Designing a minibinder against a DsrE family protein

The target is a DsrE family protein from Desulfonatronospira, and the binder is a helical miniprotein of 73 residues.

Target sequence: MKEVTVLIRDPEQQYEGLRTSLGLLLHATGVNMVMLDHEIAQLDEAFEDNMGFLDEMEGERYSNNQANVDKYEFKPIDKEGIYELVKKSDIVIPF

Starting binder: GKSLIERLIEVLKEIESDPSKEEEFIDLIGEAIEKGEGYKAMKEVKKVYQSMEEPSEAVTEAANLALDLVLNQ

The site on the target is mostly helical. It includes hydrophobic Leu22, Leu25, Leu26, Phe53 and Met57, polar His27 and Asn50, basic Arg19, and acidic Asp49, Glu56 and Glu58. The binder faces it with helix 3 (contact positions from 39 to 50) and helix 4 (from 60 to 72).

Binding has not been measured, so every structure and effect here is a computational prediction. Each candidate carries mutations in the binder and is compared with the baseline, the best design so far.

1. The first candidate is K46V+A63Y. Binder Lys46 lies against target Leu25 and Met57 and hydrogen-bonds to both backbones, while Ala63 rests on target Leu26. The result is a large predicted loss, with no reliable placement on the target. Valine cannot supply lysine's hydrogen bonds, and tyrosine may be too big for alanine's space.

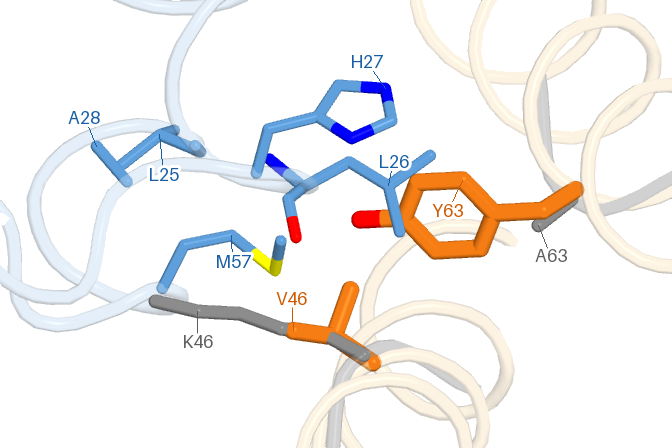
K46V+A63Y laid onto the baseline's pose, with old side chains gray, new ones orange, and target residues including Leu25, Leu26 and Met57 blue. The close-ups each come from a single predicted structure, whose polar contacts are dashed; the description keeps to bonds found in a majority of the models.

2. T60H+A63R changes two neighbours on helix 4: Thr60, which grazes target His27, and Ala63, which sits on target Leu26. A large loss is predicted, and the complex is uncertain. Both side chains grow, so crowding is a plausible cause.

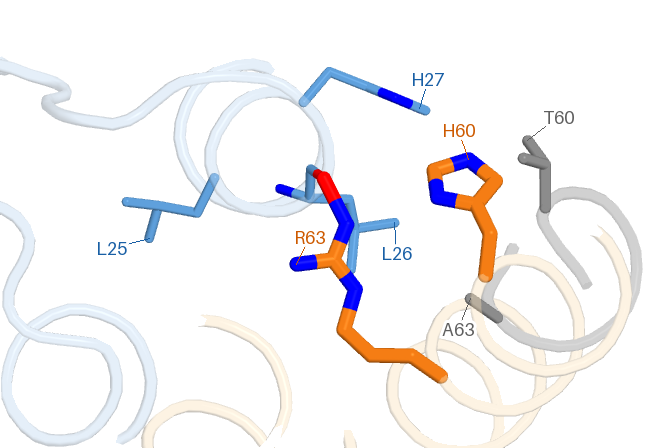
T60H+A63R beside target Leu25, Leu26 and His27.

3. K43T+Y49Q alters helix 3. Binder Lys43 touches target Glu56 and forms a salt bridge with Glu58, while binder Tyr49 covers target Leu26 and His27. The pair brings a large predicted loss and no dependable binding mode. Removing the charge pair, the aromatic surface or both could be responsible.

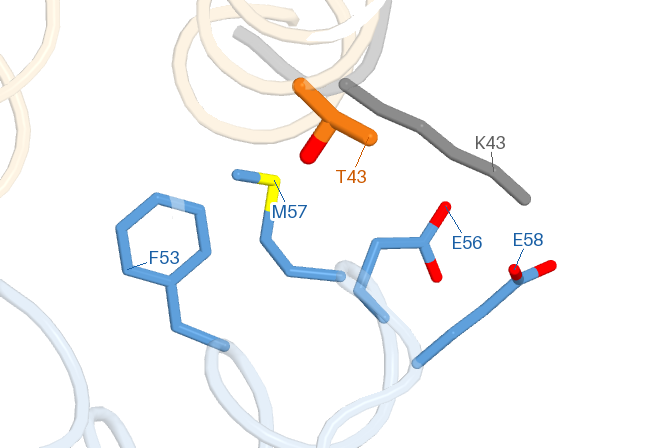
K43T overlaid on the baseline's pose near target Glu56, Met57 and Glu58.

4. A63Y+L71P replaces the alanine on target Leu26 along with binder Leu71, which contacts target Leu22 and Phe53 and hydrogen-bonds through its backbone to Arg19. The predicted loss is large, and no new contacts can be trusted. Proline may distort the end of helix 4, adding to any crowding from tyrosine.

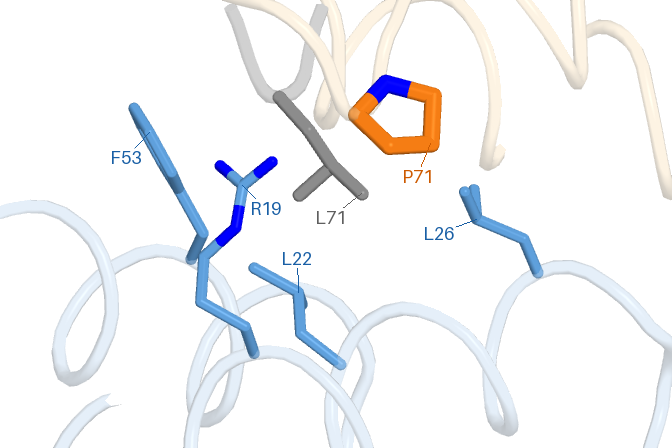
L71P with target Arg19, Leu22, Leu26 and Phe53.

5. Next comes Y49F+V59T+L67A. In the binder, Tyr49 meets target Leu26 and His27, Val59 has no consistent target partner, and Leu67 lies over target Gly23 and Phe53. This candidate shows a large predicted loss and cannot be placed with confidence. Trimming leucine to alanine probably leaves a hydrophobic gap, although the other mutations may contribute.

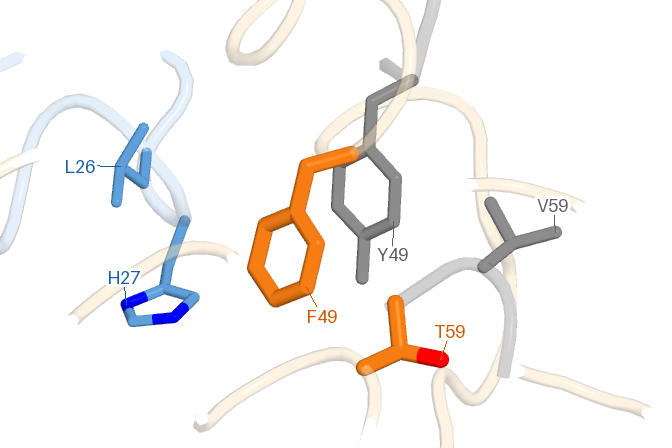
Y49F+V59T shown with target Leu26 and His27.

6. Q50L+L67M exchanges binder Gln50, which hydrogen-bonds to the backbone of target Leu26 and Ala28, and the leucine over target Gly23 and Phe53. A loss is predicted, though smaller than the preceding ones. The binding geometry is unresolved. Leucine's side chain cannot reproduce glutamine's hydrogen bonds, and flexible methionine may fit less snugly.

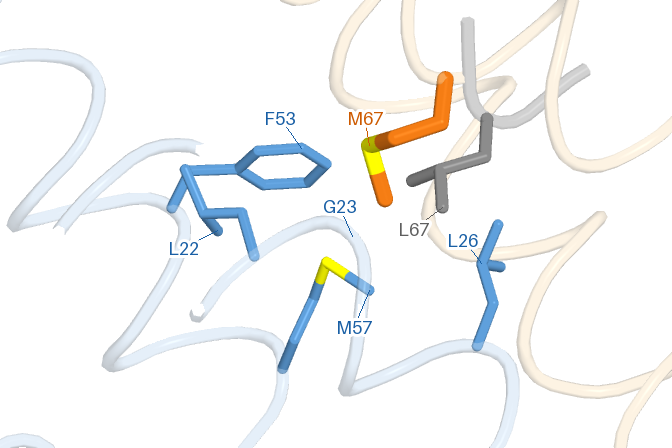
L67M near target Leu22, Gly23, Leu26 and Phe53.

7. M42F+Y49L+N64L spans both helices. Binder Met42 touches target Phe53 and Met57, Tyr49 touches target Leu26 and His27, and Asn64 hydrogen-bonds to that histidine. Together they give a large predicted loss, without a credible complex. A rigid ring at 42 or the missing polar group at 64 might explain it, but neither is tested alone.

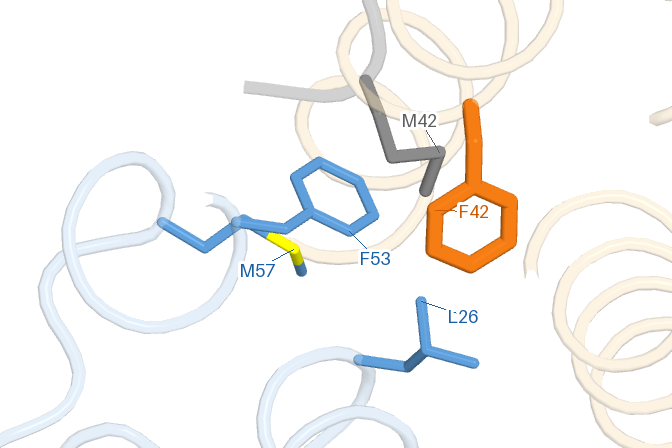
M42F with target Leu26, Phe53 and Met57.

8. Y39E+K43F replaces binder Tyr39, which leans on target Phe53 and bonds to the Asp49 backbone, and binder Lys43, the partner of target Glu56 and Glu58. The prediction is essentially unchanged. Glu39 still touches target Phe53, and Phe43 lies against target Met57 and Glu58. The old polar bonds appear dispensable, or the new packing offsets them. The starting design remains the baseline.

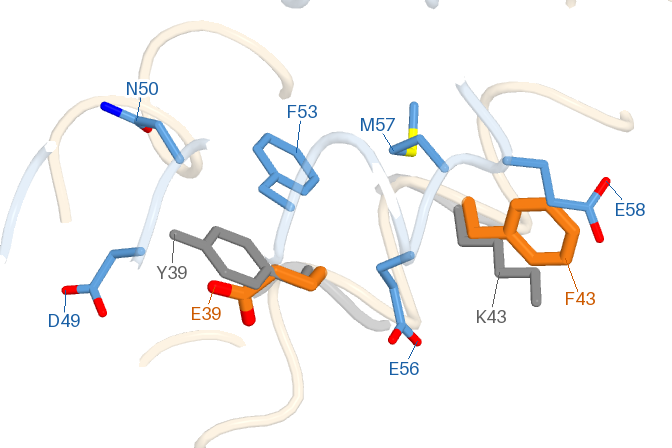
Y39E+K43F facing target Asp49, Phe53, Met57 and Glu58.

9. K46Y+A63E+V70M changes the lysine bonded to the backbone of target Leu25 and Met57, the alanine on target Leu26, and binder Val70, which touches target Phe53. A large predicted loss follows, leaving the binder's position uncertain. Tyrosine probably cannot copy lysine's bonding geometry, and glutamate would press a charge against a hydrophobic side chain.

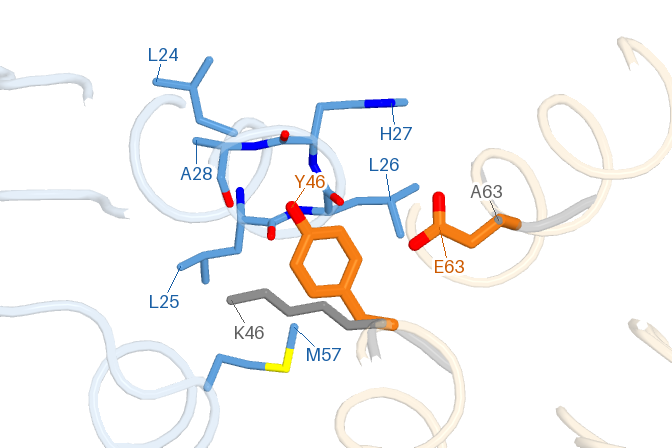
K46Y+A63E superimposed on the baseline's pose beside target Leu25, Leu26 and Met57.

10. In K43G+A63P+N72D, the outgoing lysine contacts target Glu56 and Glu58, the alanine contacts target Leu26, and the asparagine hydrogen-bonds to target Arg19. The model predicts a large loss and offers no reliable interface. Glycine and proline both tend to destabilize helices, which could mask whatever the aspartate does.

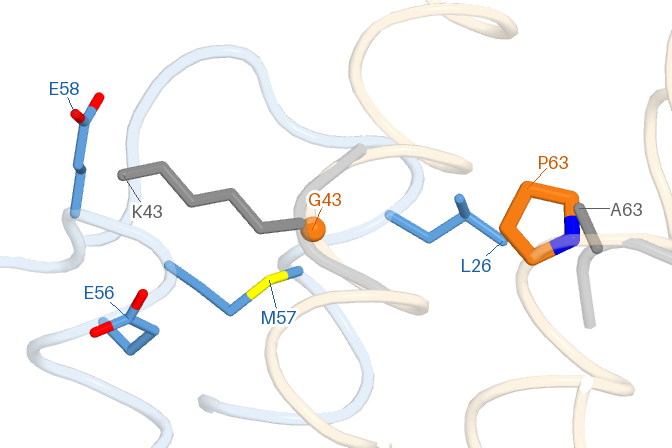
K43G+A63P laid onto the baseline's pose with target Leu26, Glu56 and Glu58.

11. K46E+L67F+L71M alters the lysine that grips target Leu25 and Met57 and both binder leucines on target Phe53. Here the predicted loss is large, and the new contacts are undetermined. Charged glutamate cannot donate hydrogen bonds to backbone carbonyls, and reshaping both leucines may spoil the hydrophobic fit.

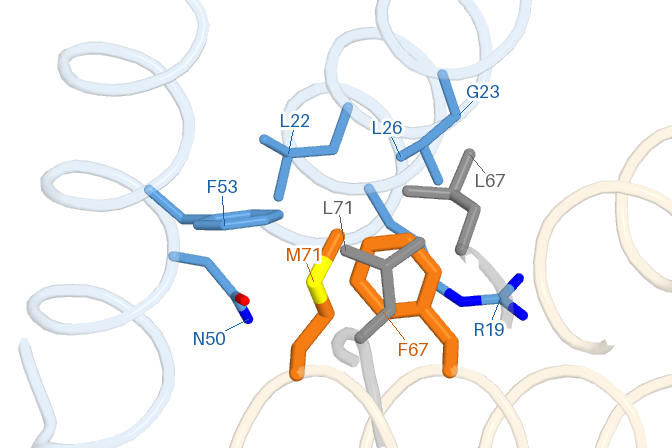
L67F+L71M near target Arg19, Leu22, Gly23 and Phe53.

12. K43L+L71Y replaces the lysine beside target Glu56 and Glu58 and the leucine on target Leu22 and Phe53. It produces a large predicted loss with no settled binding mode. Since position 43 accepts a hydrophobic residue in candidate 8, the bulky tyrosine at 71 is the likelier cause.

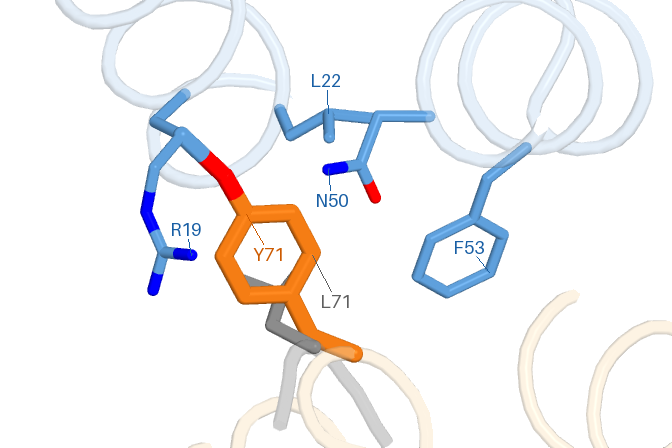
L71Y with target Arg19, Leu22, Asn50 and Phe53.

13. Y49L+N72D changes the tyrosine over target Leu26 and His27 and the asparagine bonded to target Arg19. The outcome is a large predicted gain. Leu49 keeps the contact with target Leu26, and Asp72 forms a salt bridge with target Arg19. Nearby, binder Met42 trades target Met57 for Leu26, and binder Tyr39 gains a hydrogen bond to target Asn50. Charge pairing and a better fit around Leu26 may both help. These mutations appear separately in candidates 7 and 10, where their companions may have hidden a benefit. Both enter the new baseline.

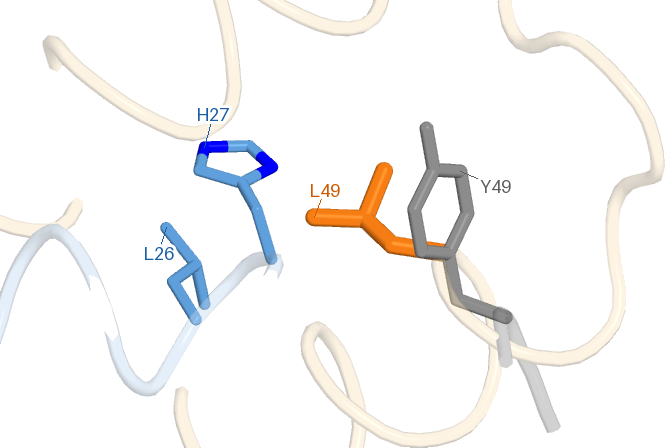
Y49L beside target Leu26 and His27.

14. Y39F+L49V+L67I is built on that baseline, where binder Tyr39 touches target Asp49 and Phe53 and hydrogen-bonds to Asn50, while binder Leu49 and Leu67 both meet target Leu26. These conservative swaps cause a large predicted loss, and the complex becomes uncertain. Phenylalanine lacks the bonding hydroxyl, and beta-branched valine and isoleucine may suit the helices and the packing less well than leucine.

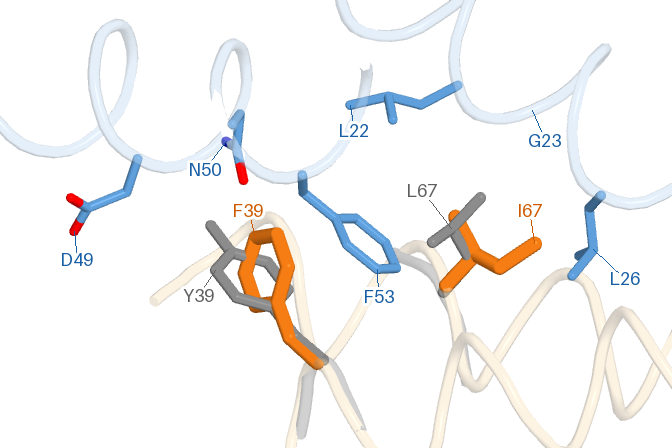
Y39F+L67I overlaid on the baseline's pose near target Leu26, Asp49, Asn50 and Phe53.

15. Y39K+T60R replaces the same tyrosine, at target Asp49, Asn50 and Phe53, and the threonine that only brushes target His27. A gain is predicted. Lys39 retains a hydrogen bond to target Asn50 and contact with Phe53, while binder Arg60 lies against target His27 and hydrogen-bonds to it. Binder Leu67 and Leu71 also pick up contacts with target Phe53. Lysine seems to cover much of tyrosine's role while arginine's reach extends the interface. Both mutations are carried forward.

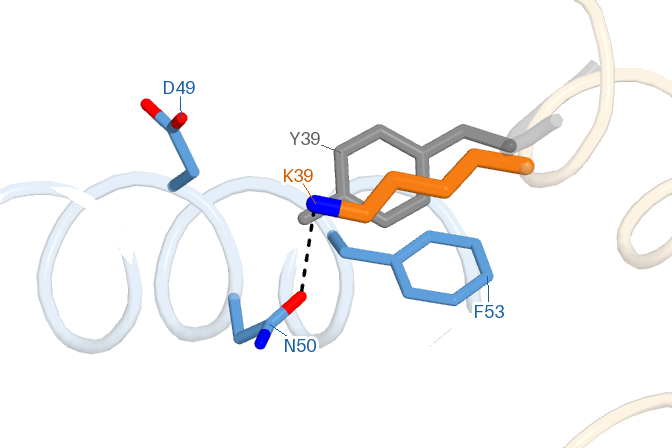
Y39K with target Asp49, Asn50 and Phe53.

16. The next candidate is K43I+Q50H+N64D. Binder Lys43 now touches target Met57 and forms a salt bridge with Glu56, binder Gln50 bonds to the backbone of target Ala28, and Asn64 bonds to target His27. The combination yields a predicted gain and becomes the baseline. Ile43 rests on target Glu56 and Met57, His50 bonds to the backbone of target Leu25 and Leu26, and Asp64 keeps the bond to target His27. Binder Lys46 shifts its hydrogen bond from the backbone of target Leu25 to that of Met57 and gains a salt bridge with Glu58. The benefit may come from this rearranged network, and no single mutation can be credited.

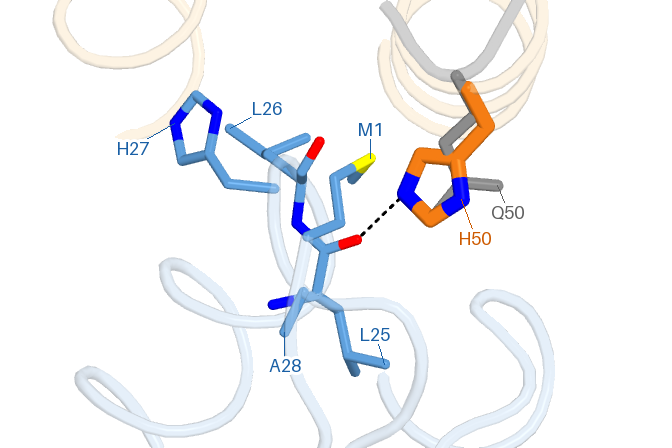
Q50H beside target Leu25, Leu26, His27 and Ala28.

17. L49Y+A63L+D64E changes the leucine on target Leu26, the alanine that now only skims it, and the aspartate bonded to target His27. The prediction is a large loss. Binder Tyr49 and Glu64 both touch and hydrogen-bond to target His27, while Leu63 still hardly meets target Leu26. Elsewhere, binder Met42, Ile43 and Lys46 lose their contacts with target Leu26, Met57 and Glu58, respectively. The three larger side chains may shift the binder, adding local contacts at the expense of the wider fit.

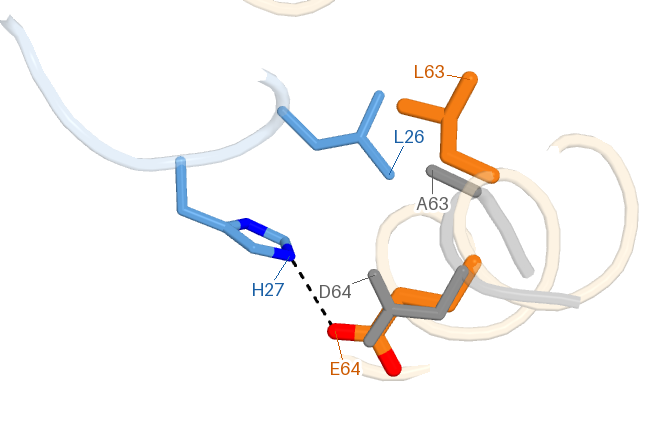
A63L+D64E with target Leu26 and His27.

The best design overall is candidate 16, which carries Y39K+K43I+Y49L+Q50H+T60R+N64D+N72D. It shows a large predicted gain over the start, and its interface is modelled with confidence.

Final binder: GKSLIERLIEVLKEIESDPSKEEEFIDLIGEAIEKGEGKKAMIEVKKVLHSMEEPSEAVREAADLALDLVLDQ

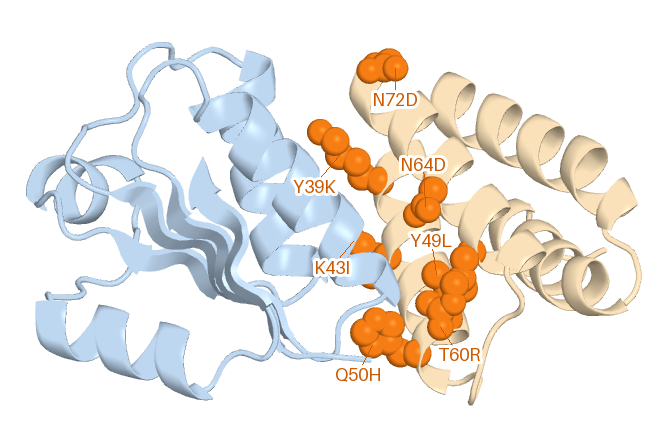
The whole final complex, with the target pale blue, the binder pale orange, and side chains that differ from the start as orange spheres.

For this target, the predictions favor an aliphatic centre, with binder Met42, Leu49, Leu67 and Leu71 covering target Leu22, Leu26 and Phe53, and Ile43 against target Met57. Around it they favor matched polar partners. Binder Asp68 and Asp72 pair with target Arg19, Arg60 and Asp64 bond to target His27, and Lys39 reaches target Asn50. Binder Lys46 and His50 supply hydrogen bonds to the target's backbone, with the lysine also pairing with target Glu58. Binder positions 39 and 43 each accept quite different side chains.

The predictions argue for keeping binder Ala63 small, retaining Lys46, Leu67 and Leu71, and avoiding new proline or glycine in the contact helices. Every candidate that departs from this pattern shows a predicted loss, although each carries several mutations, so the cost of any one remains an inference.